Mutating a nanobody against a peptidase C39 domain-containing protein

The target was a peptidase C39 domain-containing protein from Candidatus Pacearchaeota, possibly only one domain of it.

Target sequence: MMVQIPYYEQETNYTCGPACMRMVLGSLGIKKSEKQITKLIGTNKIRGTNHRDFLSVVEKYKLRYSVQREATIDELKYFYKNHYKIIVCYFHPTEKIGHYAVVRKLTPTKITLMDPVDGPNKTYSLSYFQKIWSSRKTYNKERSWLMAIRN

Starting nanobody, the first working design: QVQLVESGGGLVQPGGSLRLSCAASGSTDDIINRGWYRQAPGKQRELVAHILILGRARYADSVKGRFTISRDNAKNTVYLQMNSLKPEDTAVYYCNENWNFYDSDVGLGVGGDSSWGQGTQVTVSS

Modelled complex:
């Protein structure tokens, strides 16, 4: 049975990280506002959300997690098949900035994102996603970043 | 629940090689992360190597190119092949099993609770 992930649009132009974490926590039964998560993470207008900032949340709620850079598509598929909730950081081709989104669905050829800007069903081919996921223009210039989370 | 048993430590001359083994008993969950840490006298325990879920390896800069981590899932065992050993490698080496792992801008390591072996001494004598 697939657990539904609640969709949340980001409330400000710098809170894609908190919005993604809110979606993940909601799917695990932890209900928090974007503002509560922004405070816990330390997201701000200047630097947004650093990759490391997510650790404070998963450690607070004693969640299981794997934070990886230079991850492969096969690793992404592995976490998906094992029921992890997955946050990715990629280069958003329209906004042209590093951007966080939650993986909603993964098939052999396509990825569907719950994207805090683009909505709950943003779909890319996996080959195209790999290009924007592995881009050096992602946040912190860390290529192919993911955070896999479960309880 | 899980017991981790390290073996293969010993005394070796500089430039020599050793192979450490870490056998796990109890849990066989394939999601769990495995790695090697070491602690020299008077120093903090530090990560040496980590093997990721699908076999991709990550290493501390100080051992990269000299040490190789590998895994045998059938034996539930993780290995650390240590080549070109230096006196600075002298330490107690610990096997680790942890649900949580990070390789990020904060560094490379494990978080939360983890299981540790008793350790095996490696001494590189010049």
């Amino acid at each position: 049975m697939m657990v539904q992930i609640p969709y949340y649009e980001q409330e400000t132009n710098y809170t894609c990280g908190p919005a993604c974490m809110r979606m993940v926590l909601g799917s695990l039964g932890i209900k928090k506002s974007e503002k509560q998560i922004t405070k816990l993470i330390g997201t701000n207008k200047i630097r947004g959300t650093n990759h490391r900032d997510f650790l404070s949340v998963v450690e607070k709620y004693k969640l299981r997690y794997s934070v990886q850079r230079e991850a492969t598509i096969d690793e992404l598929k592995y976490f998906y098949k094992n029921h992890y909730k997955i946050i990715v950081c990629y280069f958003h081709p329209t906004e042209k900035i590093g951007h966080y989104a939650v993986v909603r669905k993964l098939t052999p050829t396509k990825i569907t994102l719950m994207d805090p800007v683009d909505g709950p069903n943003k779909t890319y081919s996996l080959s195209y996603f790999q290009k924007i996921w592995s881009s050096r223009k992602t946040y912190n210039k860390e290529r192919s970043w993911l955070m896999a989370i479960r309880n | 629940q899980v017991q981790l048993v390290e073996s293969g430590g010993g005394l070796v001359q500089p430039g020599g090689s050793l192979r450490l083994s870490c056998a796990a008993s109890g849990s066989t969950d394939d999601i769990i992360n495995r790695g090697w840490y070491r602690q020299a006298p008077g120093k903090q325990r530090e990560l040496v190597a980590h093997i990721l879920i699908l076999g991709r390896a990550r290493y501390a800069d100080s051992v990269k190119g000299r040490f190789t981590i590998s895994r045998d899932n059938a034996k539930n065992t993780v290995y650390l092949q240590m080549n070109s050993l230096k006196p600075e490698d002298t330490a107690v080496y610990y096997c680790n099993e942890n649900w949580n792992f990070y390789d990020s801008d904060v560094g490379l390591g494990v978080g939360g609770d983890s299981s540790w072996g008793q350790g095996t001494q490696v001494t590189v004598s010049s």

Every structure here, and every verdict on binding, was inferred by computation; nothing was measured. Residue numbers simply count along each chain shown.

Mutant 1. The first mutant was N100D/G111P, both in the binder's CDR3 loop. N100 packed against the target's Y65 and its side chain hydrogen-bonded to that residue's backbone, while G111 lay lightly against E59 and Y65. The mutant was predicted to bind much more weakly, and the working design stayed as it was. The model could not place the binder reliably, so there were no new contacts to read. One likely factor is that proline is far more rigid than glycine, though the two mutations can't be separated.

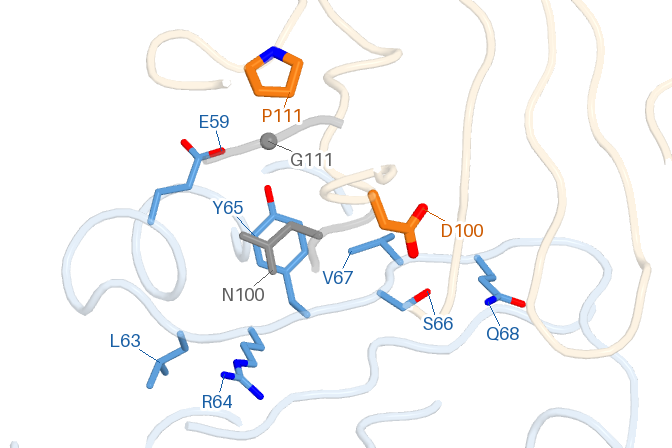
Close-up of N100D and G111P laid onto the earlier design's pose near target residues E59, Y65 and V67, with old side chains gray, new ones orange and the target's residues blue. Each close-up shows one of several predicted models, with close polar atoms joined by dashes; only those that persist from model to model count as bonds in the text.

Mutant 2. Next came F101A/Y102R/D103G, three neighbors in CDR3. F101 packed on the target's Q68 and paired backbone to backbone with Y65 and V67. Y102 packed on V67. D103 also paired with the backbone of V67, and its side chain formed a salt bridge with R69. Predicted affinity was far lower, so nothing was carried forward. Again no dependable pose emerged. The triple mutation removed two aromatic rings and a negative charge at once, which probably left little to hold this stretch in place.

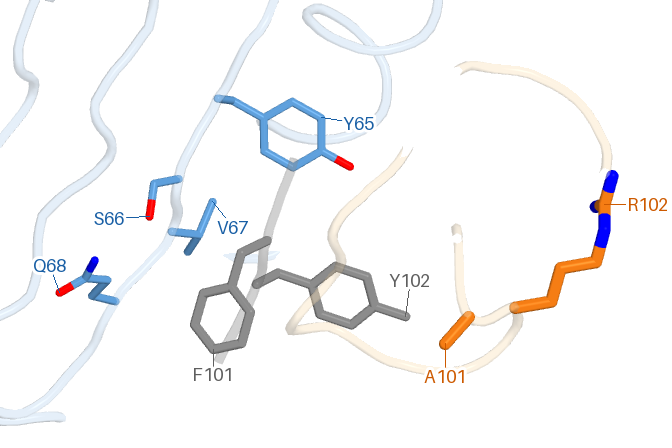
Close-up of F101A and Y102R laid onto the earlier design's pose, with target residues Y65, S66, V67 and Q68.

Mutant 3. I53P/N100P put a proline in CDR2 and another in CDR3. I53 packed on the target's Y78; N100 had the Y65 contacts described above. This pair was computed to be strongly unfavorable, and the working design was kept. The binder's placement was too uncertain to interpret. Proline's side chain cannot hydrogen-bond as asparagine's does, so the loss of the polar link to Y65 may have contributed.

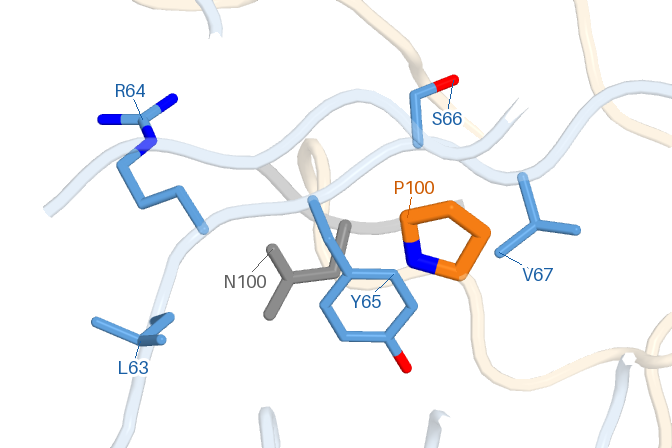
Close-up of N100P beside target residues R64, Y65 and V67.

Mutant 4. I31T/I53T exchanged two greasy side chains for smaller, more polar ones. I31, in CDR1, packed on the target's N82 and Y84, and I53 packed on Y78. The mutant was predicted to bind more weakly, a plain loss rather than a collapse, and was set aside. T53 still packed on Y78, but T31 moved its contact to Y78 and gave up N82 and Y84. Threonine offers less hydrophobic surface to this aromatic patch, which probably explains part of the drop.

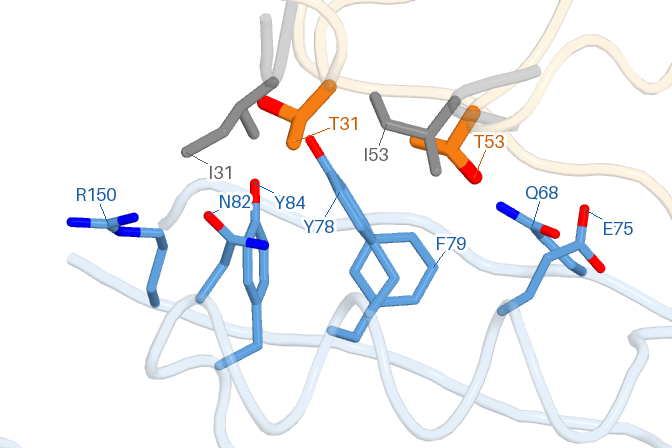
Close-up of I31T and I53T with target residues Y78, N82 and Y84.

Mutant 5. D30N/F101W/D103Q touched CDR1 once and CDR3 twice. D30 hydrogen-bonded to the target's Y78 through both backbone and side chain; F101 and D103 had the strand contacts already described, including the D103 salt bridge to R69. Predicted affinity fell a long way, and the working design did not change. N30 now only grazed R64, W101 kept its backbone pairing with V67 but lost Y65, and Q103 still packed on R69. Both D30N and D103Q removed a negative charge near target arginines, a plausible cost.

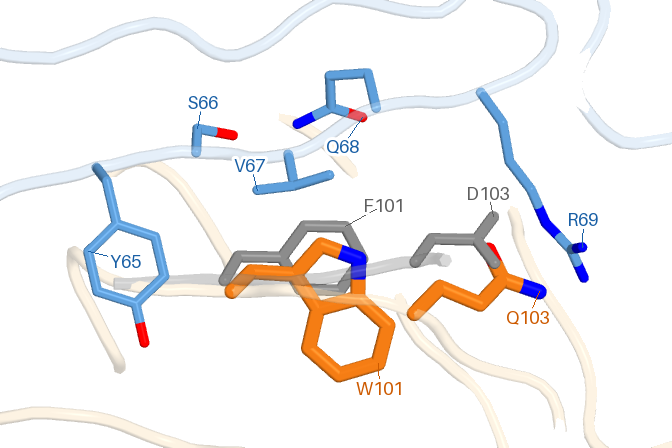
Close-up of F101W and D103Q with target residues Y65, V67, Q68 and R69.

Mutant 6. N100E/D103F returned to two CDR3 positions. N100 held on to Y65, and D103 joined the backbone of V67 and the charge of R69. The result was computed to be highly unfavorable, so neither mutation was kept. The model offered no pose worth reading. Phenylalanine cannot replace aspartate's charge opposite R69, which is one probable reason, although N100E came along with it.

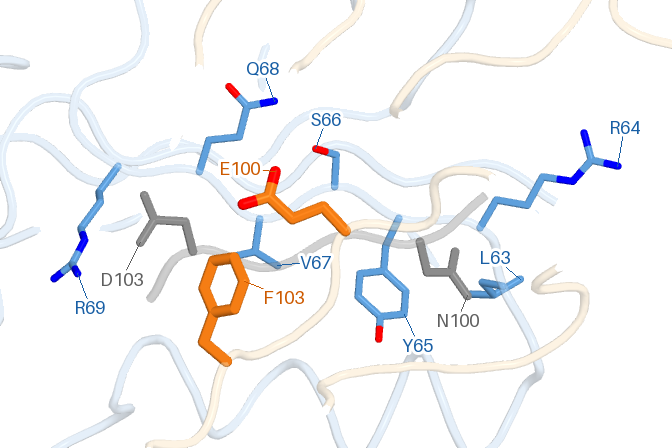
Close-up of N100E and D103F laid onto the earlier design's pose, with target residues Y65, V67 and R69.

Mutant 7. D105P/G109Y worked further along CDR3. D105 hydrogen-bonded through its backbone to the target's E142, and G109 had no steady contact with the target. This mutant was predicted to bind more tightly, and both mutations entered the working design. P105 packed on R69 and E142, while Y109 hydrogen-bonded to E59. Elsewhere, D30 gained a salt bridge with R64 and I53 packed on E75. Tyrosine gave a bare position a polar, aromatic side chain, which may have helped, but the pair was not split.

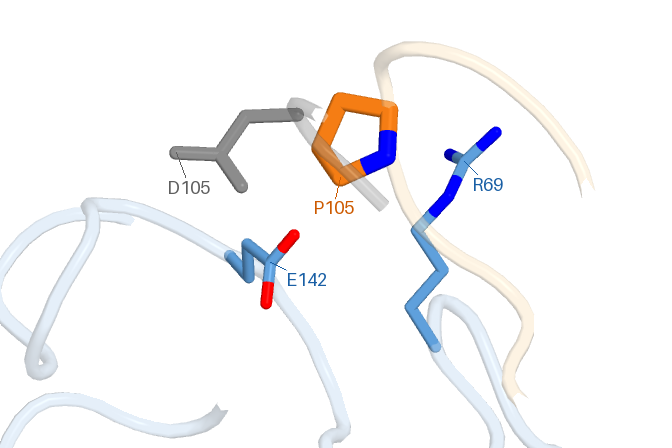
Close-up of D105P, with the old binder laid onto the new pose, near target residues R69 and E142.

Mutant 8. N100S/D103E made two conservative swaps. N100 still gripped Y65 by packing and a side-chain hydrogen bond to its backbone, and D103 still paired with V67 and bridged to R69. Predicted affinity was higher, and S100 and E103 were carried forward. S100 kept both kinds of contact with Y65. E103 kept its backbone pairing and its packing on R69, and its side chain now hydrogen-bonded to R69's backbone in place of the salt bridge. Glutamate preserves the negative charge with a longer reach, which probably suits this spot; N100S may have contributed too.

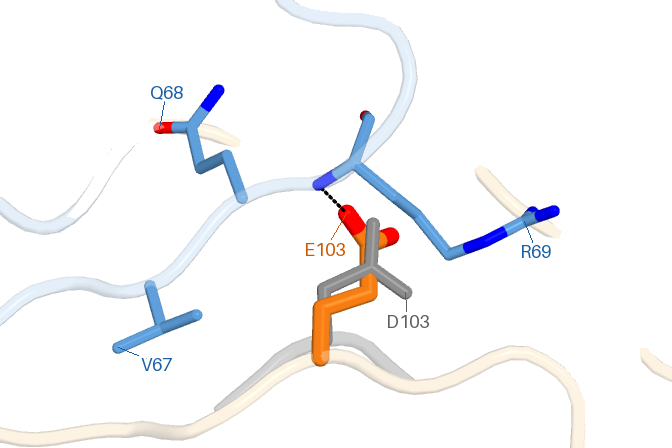
Close-up of D103E with target residues V67, Q68 and R69.

Mutant 9. Y102N/G111Y was built on that updated design. There Y102 packed on the target's H51, R52, L55 and V67, and its side chain hydrogen-bonded to the backbone of R52. G111 still lay lightly by E59 and Y65. The mutant was predicted to bind far more weakly and was dropped. Its pose could not be trusted. Asparagine has no aromatic ring to fill the space between those four residues, a likely part of the loss, with G111Y as a possible accomplice.

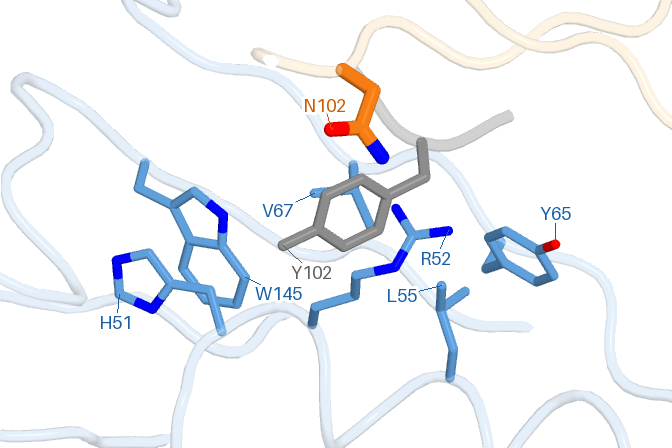
Close-up of Y102N laid onto the earlier design's pose, with target residues H51, R52, L55 and V67.

Mutant 10. I32L/P105D changed one residue in CDR1 and put aspartate back at 105. I32 packed on the target's S66; P105 packed on R69 and E142. Prediction put this mutant about level with the working design, which was therefore left alone. L32 now packed on Y78, F79 and Y84. D105 still packed on R69 but sat near the like charge of E142. A gain at one site may have offset a cost at the other, though the contacts cannot settle that.

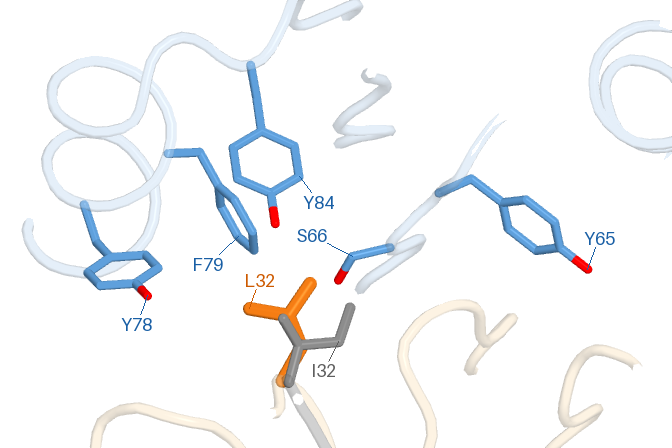
Close-up of I32L with target residues S66, Y78, F79 and Y84.

Mutant 11. D30E/Y102K followed. D30 packed on the target's R64 and formed a salt bridge with it, and Y102 sat among H51, R52, L55 and V67. Computation found the pair very unfavorable, and the working design stood. No pose was reliable enough to describe. D30E kept its negative charge, whereas Y102K replaced an aromatic ring with a positive charge near R52, so the lysine looks the likelier problem, without proof.

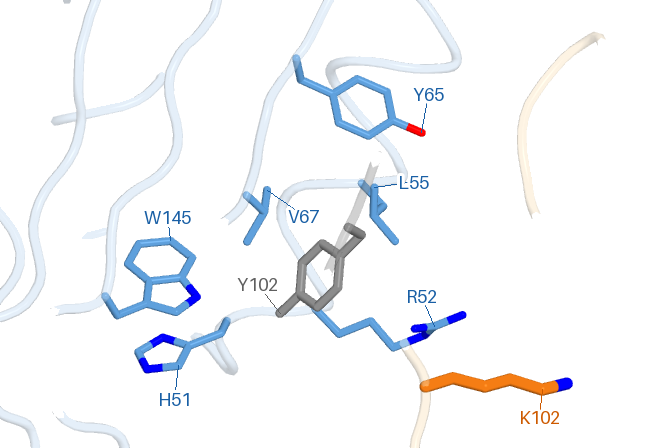
Close-up of Y102K laid onto the earlier design's pose, with target residues H51, R52, L55 and V67.

Mutant 12. D30M/Y102T/G111A revisited three positions: D30 with its salt bridge to R64, Y102 with its four packing partners, and G111 with its light touch on E59 and Y65. Predicted affinity was much lower, and none of the three was retained. This time the contacts were readable. M30 made a backbone hydrogen bond to Y78 but had no charge for R64. T102 packed only on L55 and V67, and A111 touched what G111 had touched. The smaller, non-aromatic threonine probably covered too little of the target.

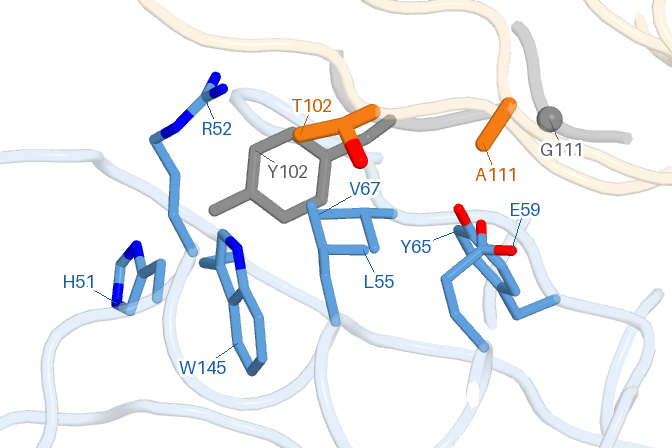
Close-up of Y102T and G111A with target residues H51, R52, L55, E59 and V67.

Mutant 13. I32L/W99F/S114A brought leucine back at 32 and trimmed two CDR3 side chains. I32 packed on the target's S66, W99 packed on R64, and S114 had no steady contact. The mutant was predicted to bind more tightly, and all three mutations joined the working design. L32 packed on F79 and Y84, F99 still packed on R64, and A114 remained without contact. Leucine beside two aromatic residues is a sensible hydrophobic match, but the credit cannot be assigned to any one of the three.

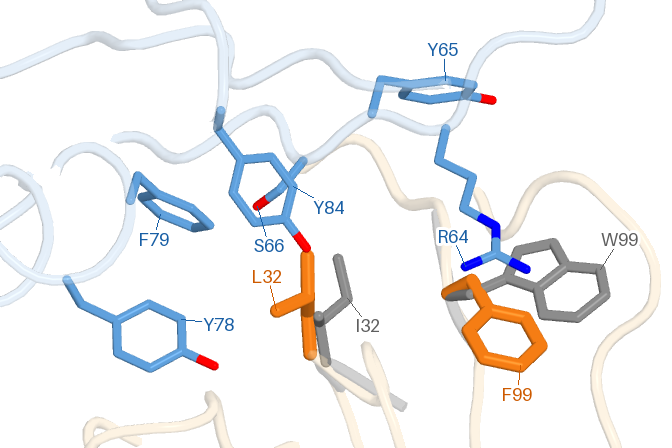
Close-up of I32L and W99F with target residues R64, S66, F79 and Y84.

Mutant 14. L52M/S100G/Y109I spanned CDR2 and CDR3. L52 packed on the target's Q68, S100 held Y65 by packing and a side-chain hydrogen bond to its backbone, and Y109 packed on E59 and hydrogen-bonded to it. This was computed to be far less favorable, so the working design was retained. M52 kept its contact with Q68, G100 hardly met Y65, and I109 had no steady contact. Glycine and isoleucine have no polar side-chain groups to replace the two lost hydrogen bonds, a reasonable explanation for much of the fall.

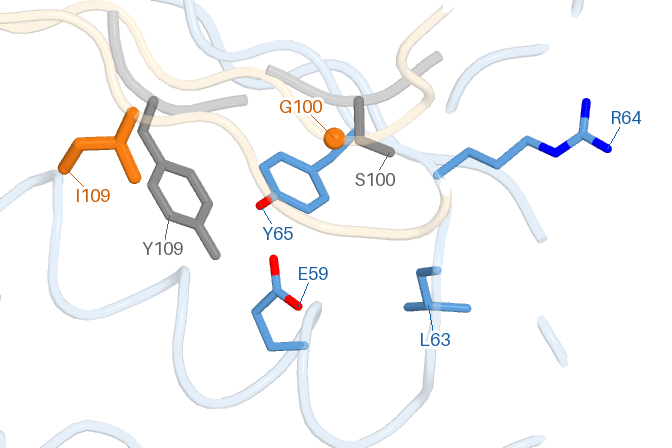
Close-up of S100G and Y109I with target residues E59, R64 and Y65.

Mutant 15. S100N/P105D/Y109V restored two starting residues and changed a third. S100 contacted Y65, P105 packed on R69 and E142, and Y109 engaged E59. Predicted affinity dropped sharply, and the mutant was discarded. N100 kept the same contacts with Y65. D105 made a backbone hydrogen bond to E142 while facing its like charge, and V109 lost E59 altogether. Valine cannot hydrogen-bond through its side chain as tyrosine does, so Y109V is a suspect, though not an isolated one.

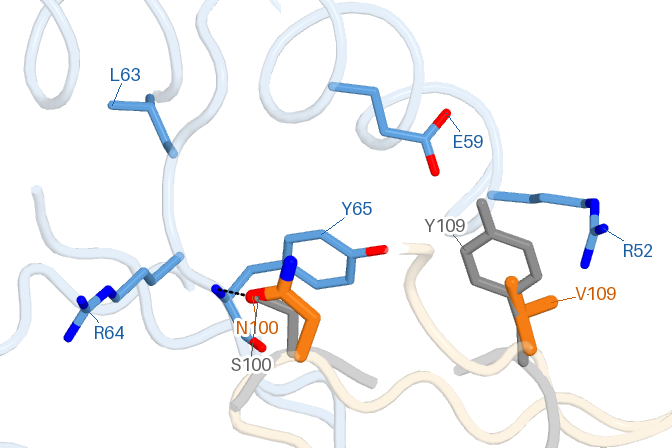
Close-up of S100N and Y109V with target residues E59, R64 and Y65.

Mutant 16. N33R/R58K altered CDR1 and CDR2. N33 had no steady contact. R58 formed a salt bridge with the target's E70 and its side chain hydrogen-bonded to R69's backbone, despite the like charge of R69 nearby. The mutant was predicted to bind more weakly, a clear but not drastic loss, and was not adopted. R33 still found no partner, and K58 kept only the unfavorable closeness to R69. Lysine is positive too, but has fewer groups for hydrogen bonding, which may be why the useful contacts went.

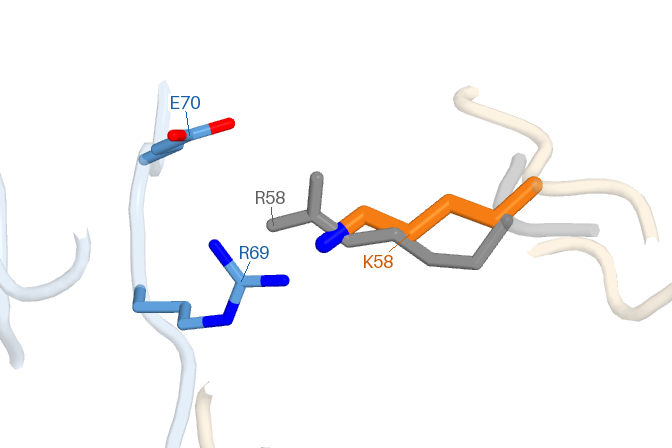
Close-up of R58K with target residues R69 and E70.

Mutant 17. I53L/F101R/P105A combined one CDR2 mutation with two in CDR3. I53 packed on Y78; F101 packed on S66 and Q68 as well as pairing with the backbones of Y65 and V67; P105 packed on R69 and E142. It was predicted to bind much more weakly, leaving the working design in place. L53 packed on Y78 and F79, and R101 kept both backbone pairings but not the side-chain packing. A105 made only slight contact with R69 and E142. Losing the aromatic ring at 101 probably mattered, though the smaller alanine may also have cost something.

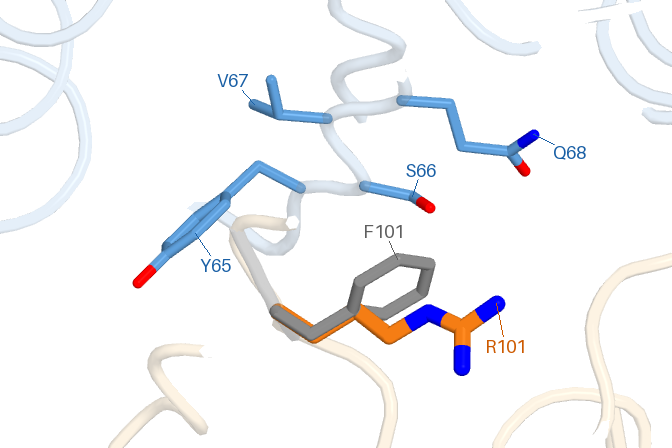
Close-up of F101R with target residues Y65, S66, V67 and Q68.

The best design overall was therefore mutant 13. It carried I32L, W99F, N100S, D103E, D105P, G109Y and S114A, and its predicted affinity was far higher than that of the starting nanobody.

Final sequence: QVQLVESGGGLVQPGGSLRLSCAASGSTDDILNRGWYRQAPGKQRELVAHILILGRARYADSVKGRFTISRDNAKNTVYLQMNSLKPEDTAVYYCNENFSFYESPVGLYVGGDASWGQGTQVTVSS

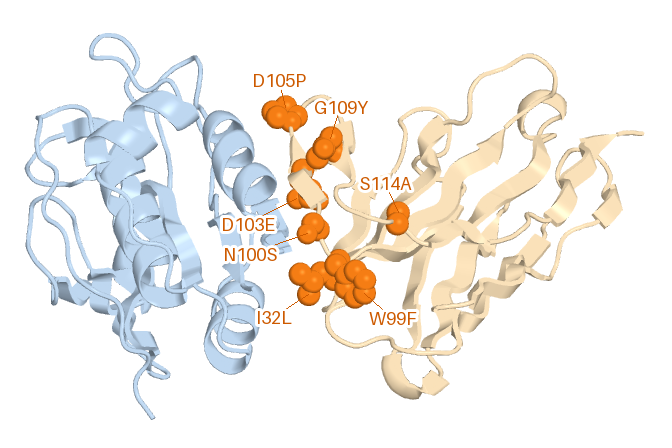
The whole final complex, with the target pale blue, the binder pale orange and the side chains that differ from the start shown as orange spheres.

What, then, did this target want from a binder, as far as the predictions go? Above all, they favor a CDR3 that runs along the target's strand from R64 to R69. Positions 101 and 102 looked best as phenylalanine and tyrosine: every replacement tried at either one fell far behind, though always in company with other mutations. Position 100 favored a small polar side chain that can reach Y65's backbone. Serine and asparagine both made that contact, while mutants with aspartate, glutamate, proline or glycine there did badly. Position 103 favored a negative charge beside R69, with glutamate in the best design.

Around that core, tyrosine at 109 was the residue that reached E59, and both mutants that lost it fared much worse. Position 99 accepted phenylalanine as well as tryptophan against R64. Position 105 looked more forgiving, since proline and aspartate both appeared in competitive designs. Glycine at 111 is safest left alone, because all three mutants that changed it failed, though never on that change alone.

In CDR1 and CDR2, the predictions favor hydrophobic side chains at 31, 32, 53 and 54 facing the patch around Y78, F79 and Y84. They also favor an acid at 30 for R64, and arginines at 56 and 58 for E75 and E70; positions 54 and 56 were never varied, so their roles rest on contacts alone. The things to avoid are prolines at 53 or 100, loss of the aromatic rings at 101 and 102, and loss of the negative charge at 103. Since nearly every mutant combined several mutations, single changes at these positions would be the most informative next test.